# Side-chain substitutions in a minibinder against the acetolactate synthase small subunit

The target was the small subunit of a bacterial acetolactate synthase.

Target sequence: MRGIFSVTVENRSGVLSKIAGLFARRGFNIEQLTVGETDDPTVSSITIVSEGDDRTMEQIEKQLNKQIDVIKVRHLNALHSIEREGVIIKVNYTRSNRLDIMEICSVIGARIVYMGTQSLVIEYFGEPEMVQSLLLNLRPMGIQEVARTGELALQKEQK

Starting binder sequence: SARIRPQIRNIREVLEALRYYLEELDEAEGWSEEEKARIRRKVREWIEFYESQLEILEELAAQ

All structures and effects described here came from a structural model and remain plausible predictions, untested by experiment.

## 1. W31F, K42H, F49Y and S52A

In the starting binder, loop residue W31 lay against target G27, F28 and N29 and hydrogen-bonded to the A24 backbone. On helix 2, K42 grazed target E31, F49 met target A147 and R148, and S52 had no lasting partner. The variant was computed to be favorable and became the baseline.

F31 kept the loop packing without the hydrogen bond, Y49 met target V146 and R148, and A52 brushed V146. H42 hydrogen-bonded to both the backbone and side chain of target E31, a plausible source of the gain, although no substitution was isolated.

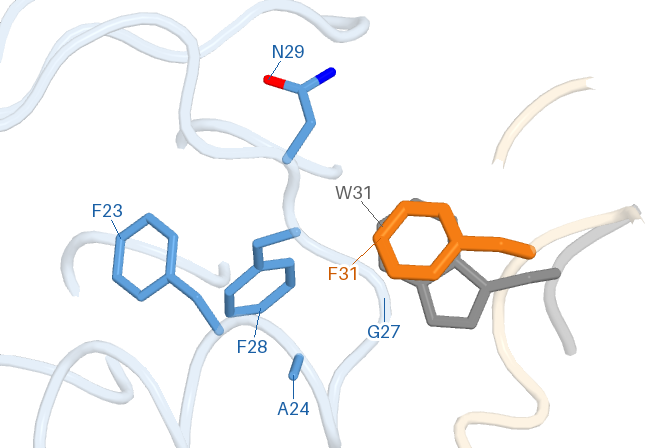
W31F beside target G27, F28 and N29, with the old side chain gray, the new one orange and target residues blue. Here and below, any dashes link polar atoms that lie close in one sampled model; some don't hold up in repeat predictions, and the text doesn't count them.

## 2. N10E and H42R

Binder N10, on helix 1, rested on target V35, while H42 bonded to target E31. The substitutions were computed to be neutral and were not retained.

E10 bonded to the backbone of target E37 but approached its negative charge. R42 formed a salt bridge with target E31 but neared the positive R148. At each site, repulsion may have offset attraction.

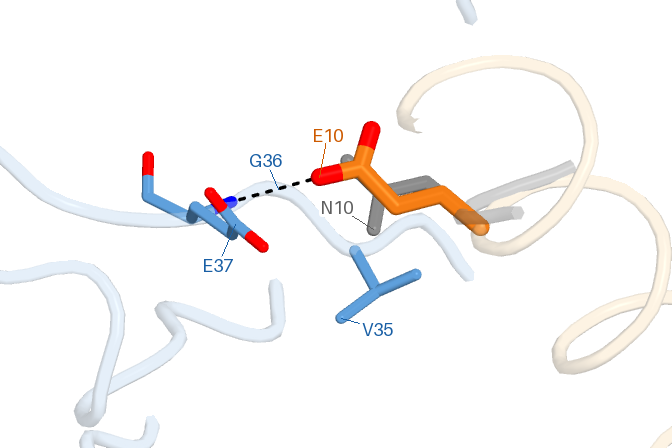
N10E beside target V35, G36 and E37.

## 3. W46R and Y50K

On helix 2, W46 covered target Q32, R148 and G150 and bonded to the E31 backbone, while Y50 bonded to the backbone of target L33. The computed effect was unfavorable, so the baseline stood.

R46 kept the backbone bond but placed a positive charge near target R148, and K50 bonded to the backbone of target T149 instead. The salt bridge between binder R38 and target E31 disappeared. A broad, uncharged ring probably suited position 46 better.

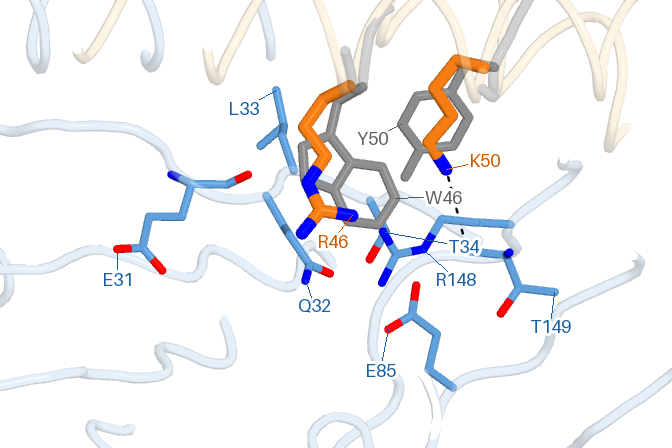
W46R and Y50K among target E31, Q32, L33, R148 and T149.

## 4. R9Y and Y21H

On helix 1, R9 only skimmed target N11. Binder Y21 nestled among target A20, F23, A24, N29 and I30, bonding to the F28 and I30 backbones. This variant was computed to be strongly unfavorable and was discarded.

The binder could not be placed reliably. Histidine may have been too short and polar to reproduce tyrosine's combination of nonpolar contact and hydrogen bonding.

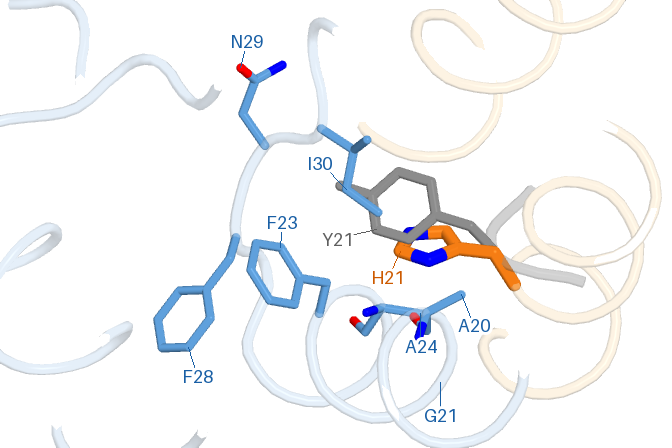
Y21H with target A20, F23, A24, F28 and I30.

## 5. R9A, N10A, F31Y and Q53F

Binder R9 and Q53 lightly touched target N11 and R148, respectively. Binder N10 met target V35, and F31 lay along target G27 through N29. The computation showed little net change, and the baseline was kept.

A9 had no stable partner, and A10 still met target V35. Y31 exchanged some packing for backbone bonds to target A24, G27 and F28, while F53 reached target A147 and T149. The added contacts may have been offset by the lost packing or by binder E55 approaching target E145.

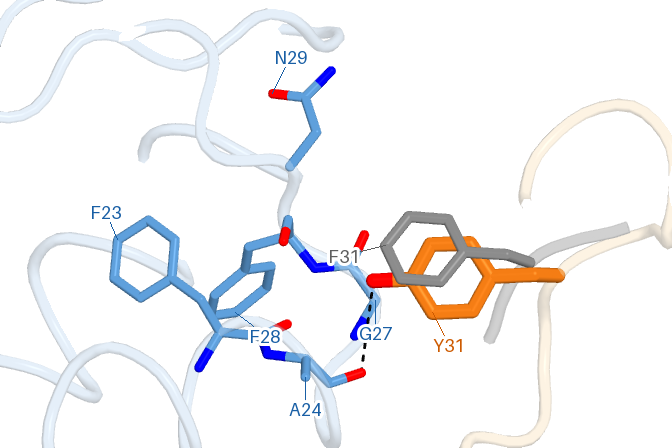
F31Y beside target A24, G27, F28 and N29.

## 6. A17L and H42E

The small binder residue A17, on helix 1, sat against target L16, and H42 bonded to target E31. Replacing both was computed to be highly unfavorable, and neither substitution was kept.

No dependable complex emerged. Leucine could have crowded a close approach between helices, and glutamate could have repelled target E31, but their effects could not be separated.

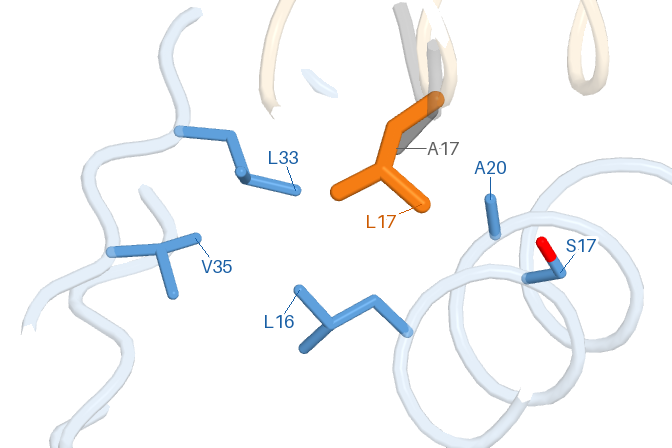
A17L with target L16, S17, A20, L33 and V35.

## 7. Y20F and Y50R

Binder Y20, on helix 1, lay over target S17 and G21, and Y50 bonded to the backbone of target L33. Computed to be favorable, this pair entered the baseline.

F20 kept the same contacts without a hydroxyl. R50 bonded to the backbones of both target L33 and T149, although binder Y21 lost its bond to target I30. Arginine's long, branched end can donate hydrogen bonds to separate stretches of backbone, which may have helped.

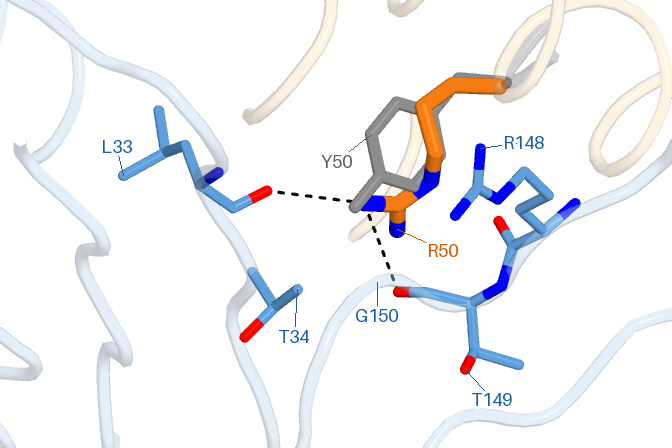
Y50R among target L33, T34, R148 and T149.

## 8. E24V and I39Q

Binder E24, on helix 1, formed a salt bridge with target R25, and I39, on helix 2, leaned on target N29. The outcome was computed to be favorable, and both substitutions were carried forward.

V24 traded the salt bridge for nonpolar contact with target A24. Q39 still met target N29 and added hydrogen bonds to E31 and the I30 backbone. Its amide probably matched this polar edge better than a hydrocarbon, though valine may also have contributed. Binder Y21 shifted its backbone bond from target F28 to I30.

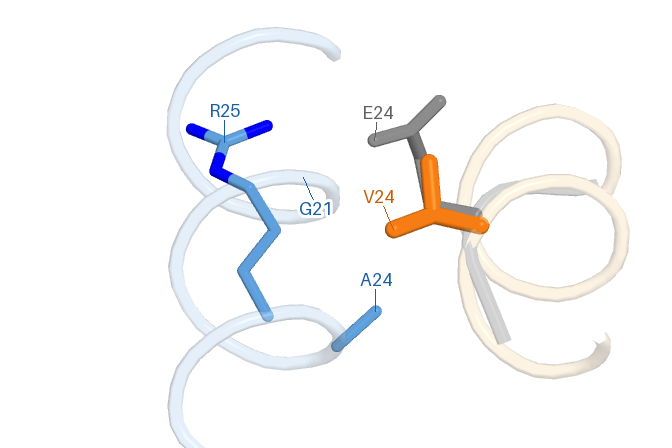
E24V beside target G21, A24 and R25.

## 9. P6V, R9P, Y49L and Q53Y

Target E37 was brushed by binder P6 and now formed a salt bridge with binder R9. Binder Y49 met target V146 and R148, while Q53 skimmed target A147 through T149. The set was computed to be unfavorable and was dropped.

Neither V6 nor P9 held a contact. L49 kept the same partners, and Y53 settled against target A147 and T149. The lost salt bridge, or strain from proline within helix 1, may have outweighed that added packing.

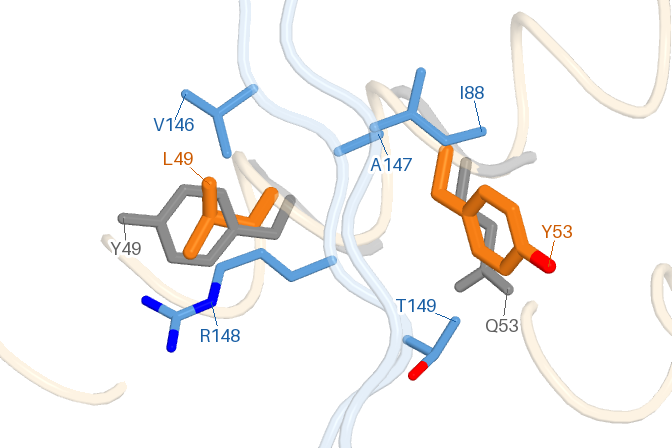
Y49L and Q53Y beside target V146, A147, R148 and T149.

## 10. F31Y and Q39I

Binder F31 contacted target A24 and G27 through N29, while Q39 met target N29 and bonded to I30 and E31. The computed result was strongly unfavorable, leaving the baseline unchanged.

Y31 bonded to the backbones of target A24 and G27 but packed less widely. I39 made no lasting contact, and binder R38 lost its salt bridge. Since F31Y had been tolerated in variant 5, losing the glutamine's bonds seemed the likelier cause.

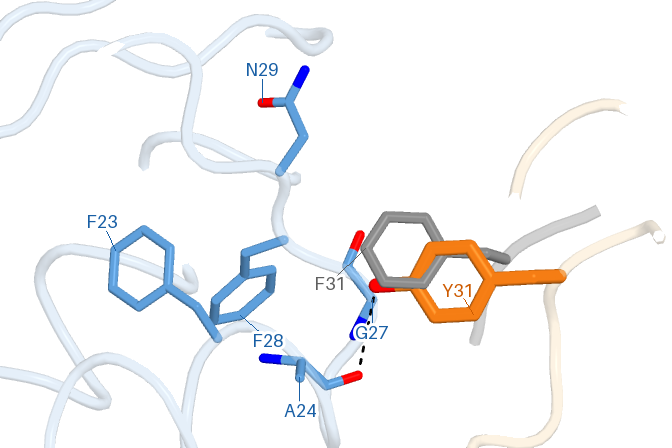
F31Y with target A24, G27, F28 and N29.

## 11. Q39R and Y49F

Binder Q39 engaged target N29, I30 and E31, and Y49 rested on target V146 and R148. This pair was computed to be markedly unfavorable and was set aside.

F49 preserved its contacts. R39 still met target N29 but bonded to the G27 backbone in place of I30 and E31, while binder F31 lost target A24 and F28. The longer arginine probably overshot the glutamine's site and disturbed the neighboring loop.

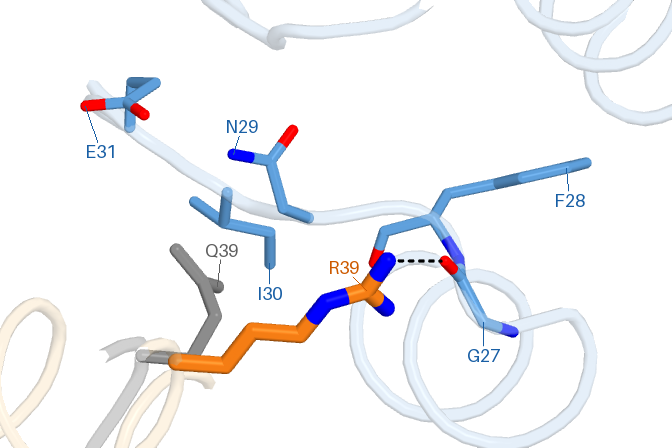
Q39R beside target G27, N29, I30 and E31.

## 12. V24T, L25R, Q39H and I56V

Binder V24 and, more faintly, L25 touched target A24. Binder Q39 bonded to target I30 and E31, and I56 grazed target A147. The combination was computed to be unfavorable and was not adopted.

T24 and R25 both met target A24, with binder R25 also bonding to target N29 and the F28 backbone. V56 had no steady partner. H39 retained only its contact with target N29, and binder F20 and F31 lost some packing. The new bonds apparently did not repay these losses.

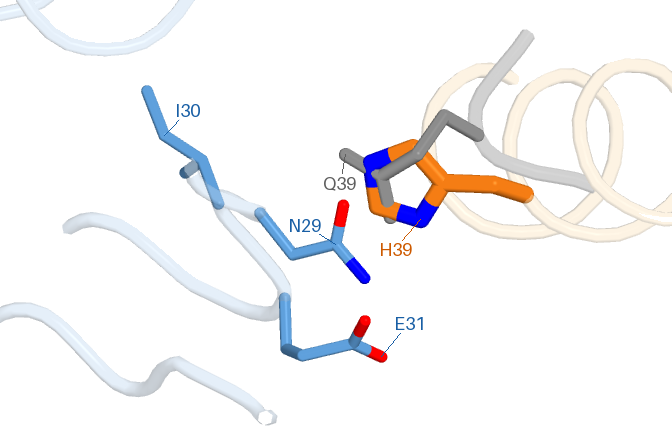
Q39H beside target N29, I30 and E31.

## 13. Y21L and H42S

Binder Y21 sat among target A20, F23, A24 and I30, and H42 bonded to the backbone of target E31. Their replacement was computed to be very unfavorable, so the baseline remained.

L21 reached only target I30, S42 scarcely met target E31, and binder L18, F20 and V24 each lost packing. The smaller side chains probably left the center of the interface underfilled and short of hydrogen bonds.

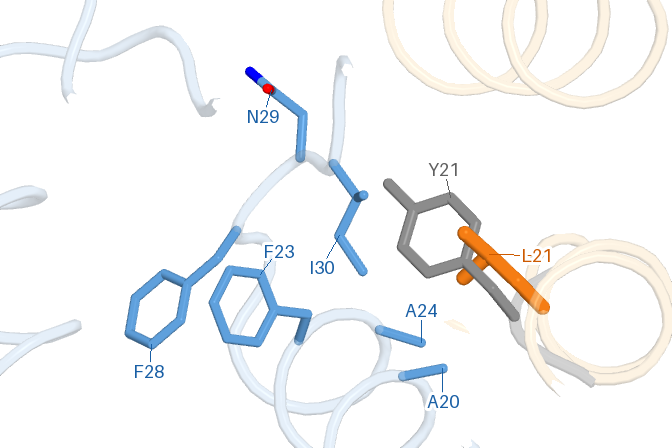
Y21L among target A20, F23, A24 and I30.

## 14. Y21Q and R50L

Binder Y21 bonded to the backbone of target I30, and R50 linked the backbones of target L33 and T149. The variant was computed to be strongly unfavorable and went no further.

The model gave no trustworthy arrangement. Glutamine can form hydrogen bonds but lacks an aromatic face, which may have been decisive. Leucine's inability to replace the arginine's bonds could also have mattered.

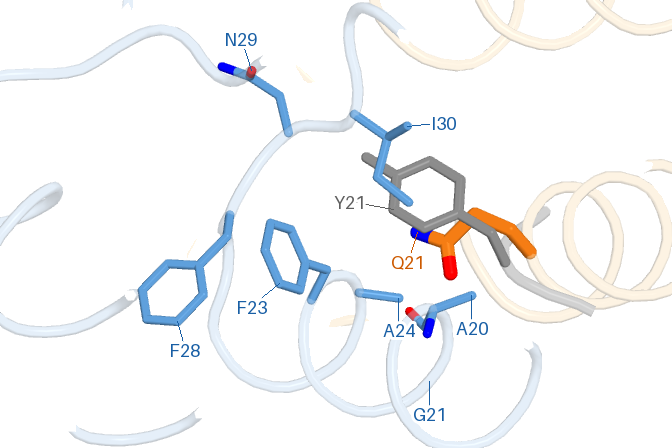
Y21Q, laid onto the earlier design's pose, with target A20, F23, A24 and I30.

## 15. G30S and R50Q

Binder G30, in the loop, made glancing contact with target G27, while R50 bonded to target L33 and T149. The computed effect was neutral, and the baseline was retained.

S30 met target R26 and bonded to the R25 and G27 backbones, whereas Q50 had no stable contact. Either the gains in the loop compensated, or the arginine's bonds mattered less than variant 7 had suggested.

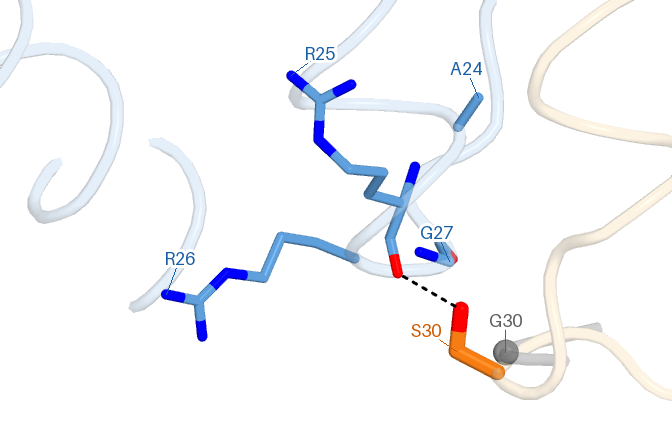
G30S beside target R25, R26 and G27.

## 16. E16L and F20N

On helix 1, E16 brushed target S17, and F20 covered target S17 and G21. These substitutions were computed to make little difference and were not kept.

The new leucine remained peripheral, and N20 replaced ring packing with a bond to the backbone of target S17. Position 20 apparently accepted either kind of contact.

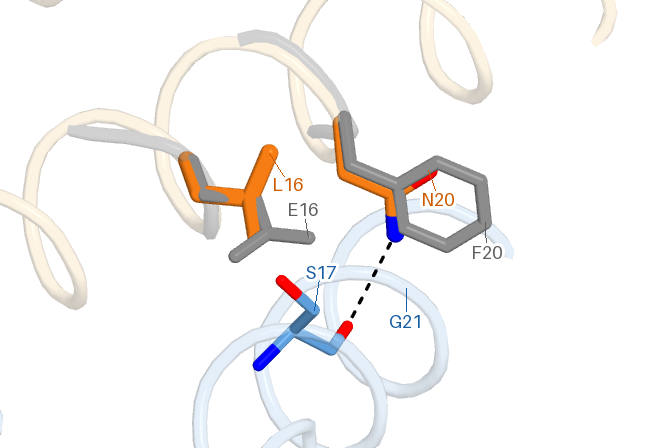
F20N and E16L beside target S17 and G21.

## 17. A17T and Y21H

Binder A17 abutted target L16, and Y21 lay among target A20, F23, A24 and I30. Computed to be highly unfavorable, the pair was discarded.

The binder's placement was too uncertain to assign contacts. The result echoed variant 4, which shared Y21H, although branched threonine may also have crowded position 17.

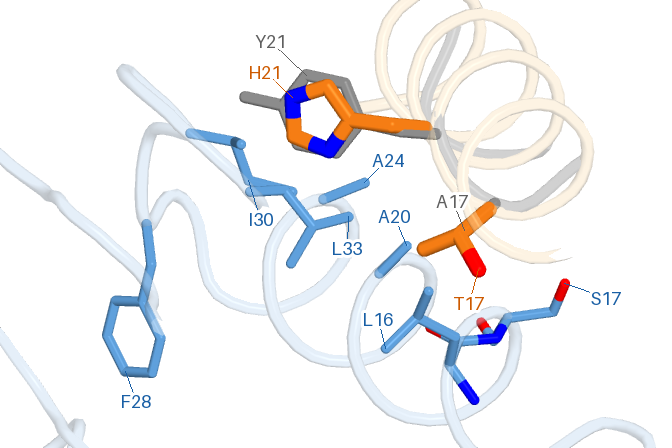
Y21H and A17T, laid onto the earlier design's pose, with target L16, A20, A24 and I30.

## What the predictions favor

The best design was variant 8, which carried W31F, K42H, F49Y, S52A, Y20F, Y50R, E24V and I39Q. It was computed to be far more favorable than the start, with a confidently modelled interface.

Final binder sequence: SARIRPQIRNIREVLEALRFYLEVLDEAEGFSEEEKARQRRHVREWIEYREAQLEILEELAAQ

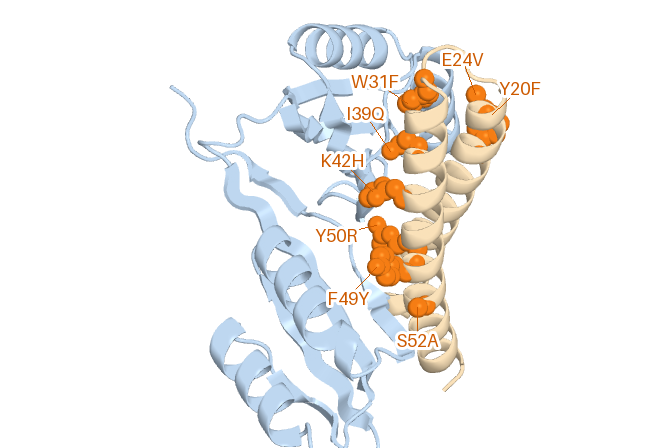
The final complex, with the target pale blue, the binder pale orange and side chains that differ from the start as orange spheres.

The predictions favor a binder that combines packing against the target's L16 to A24 helix with hydrogen bonds to its I30 to L33 backbone. The clearest preferences are for tyrosine at binder position 21, supplying both ring and hydroxyl, and glutamine at 39, reaching target I30 and E31. Every variant that removed either was unfavorable, although always in company with other substitutions.

Around these, the model favors a small alanine at 17, valine at 24, phenylalanine at 31, tryptophan at 46, and a histidine or arginine at 42 to engage target E31. Arginine at 50 can bridge target backbones but appears replaceable, and positions 10 and 20 tolerate varied chemistry. The predictions argue against bulk at 17, proline at 9, an acid facing target E31, and a positive charge at 46 beside target R148.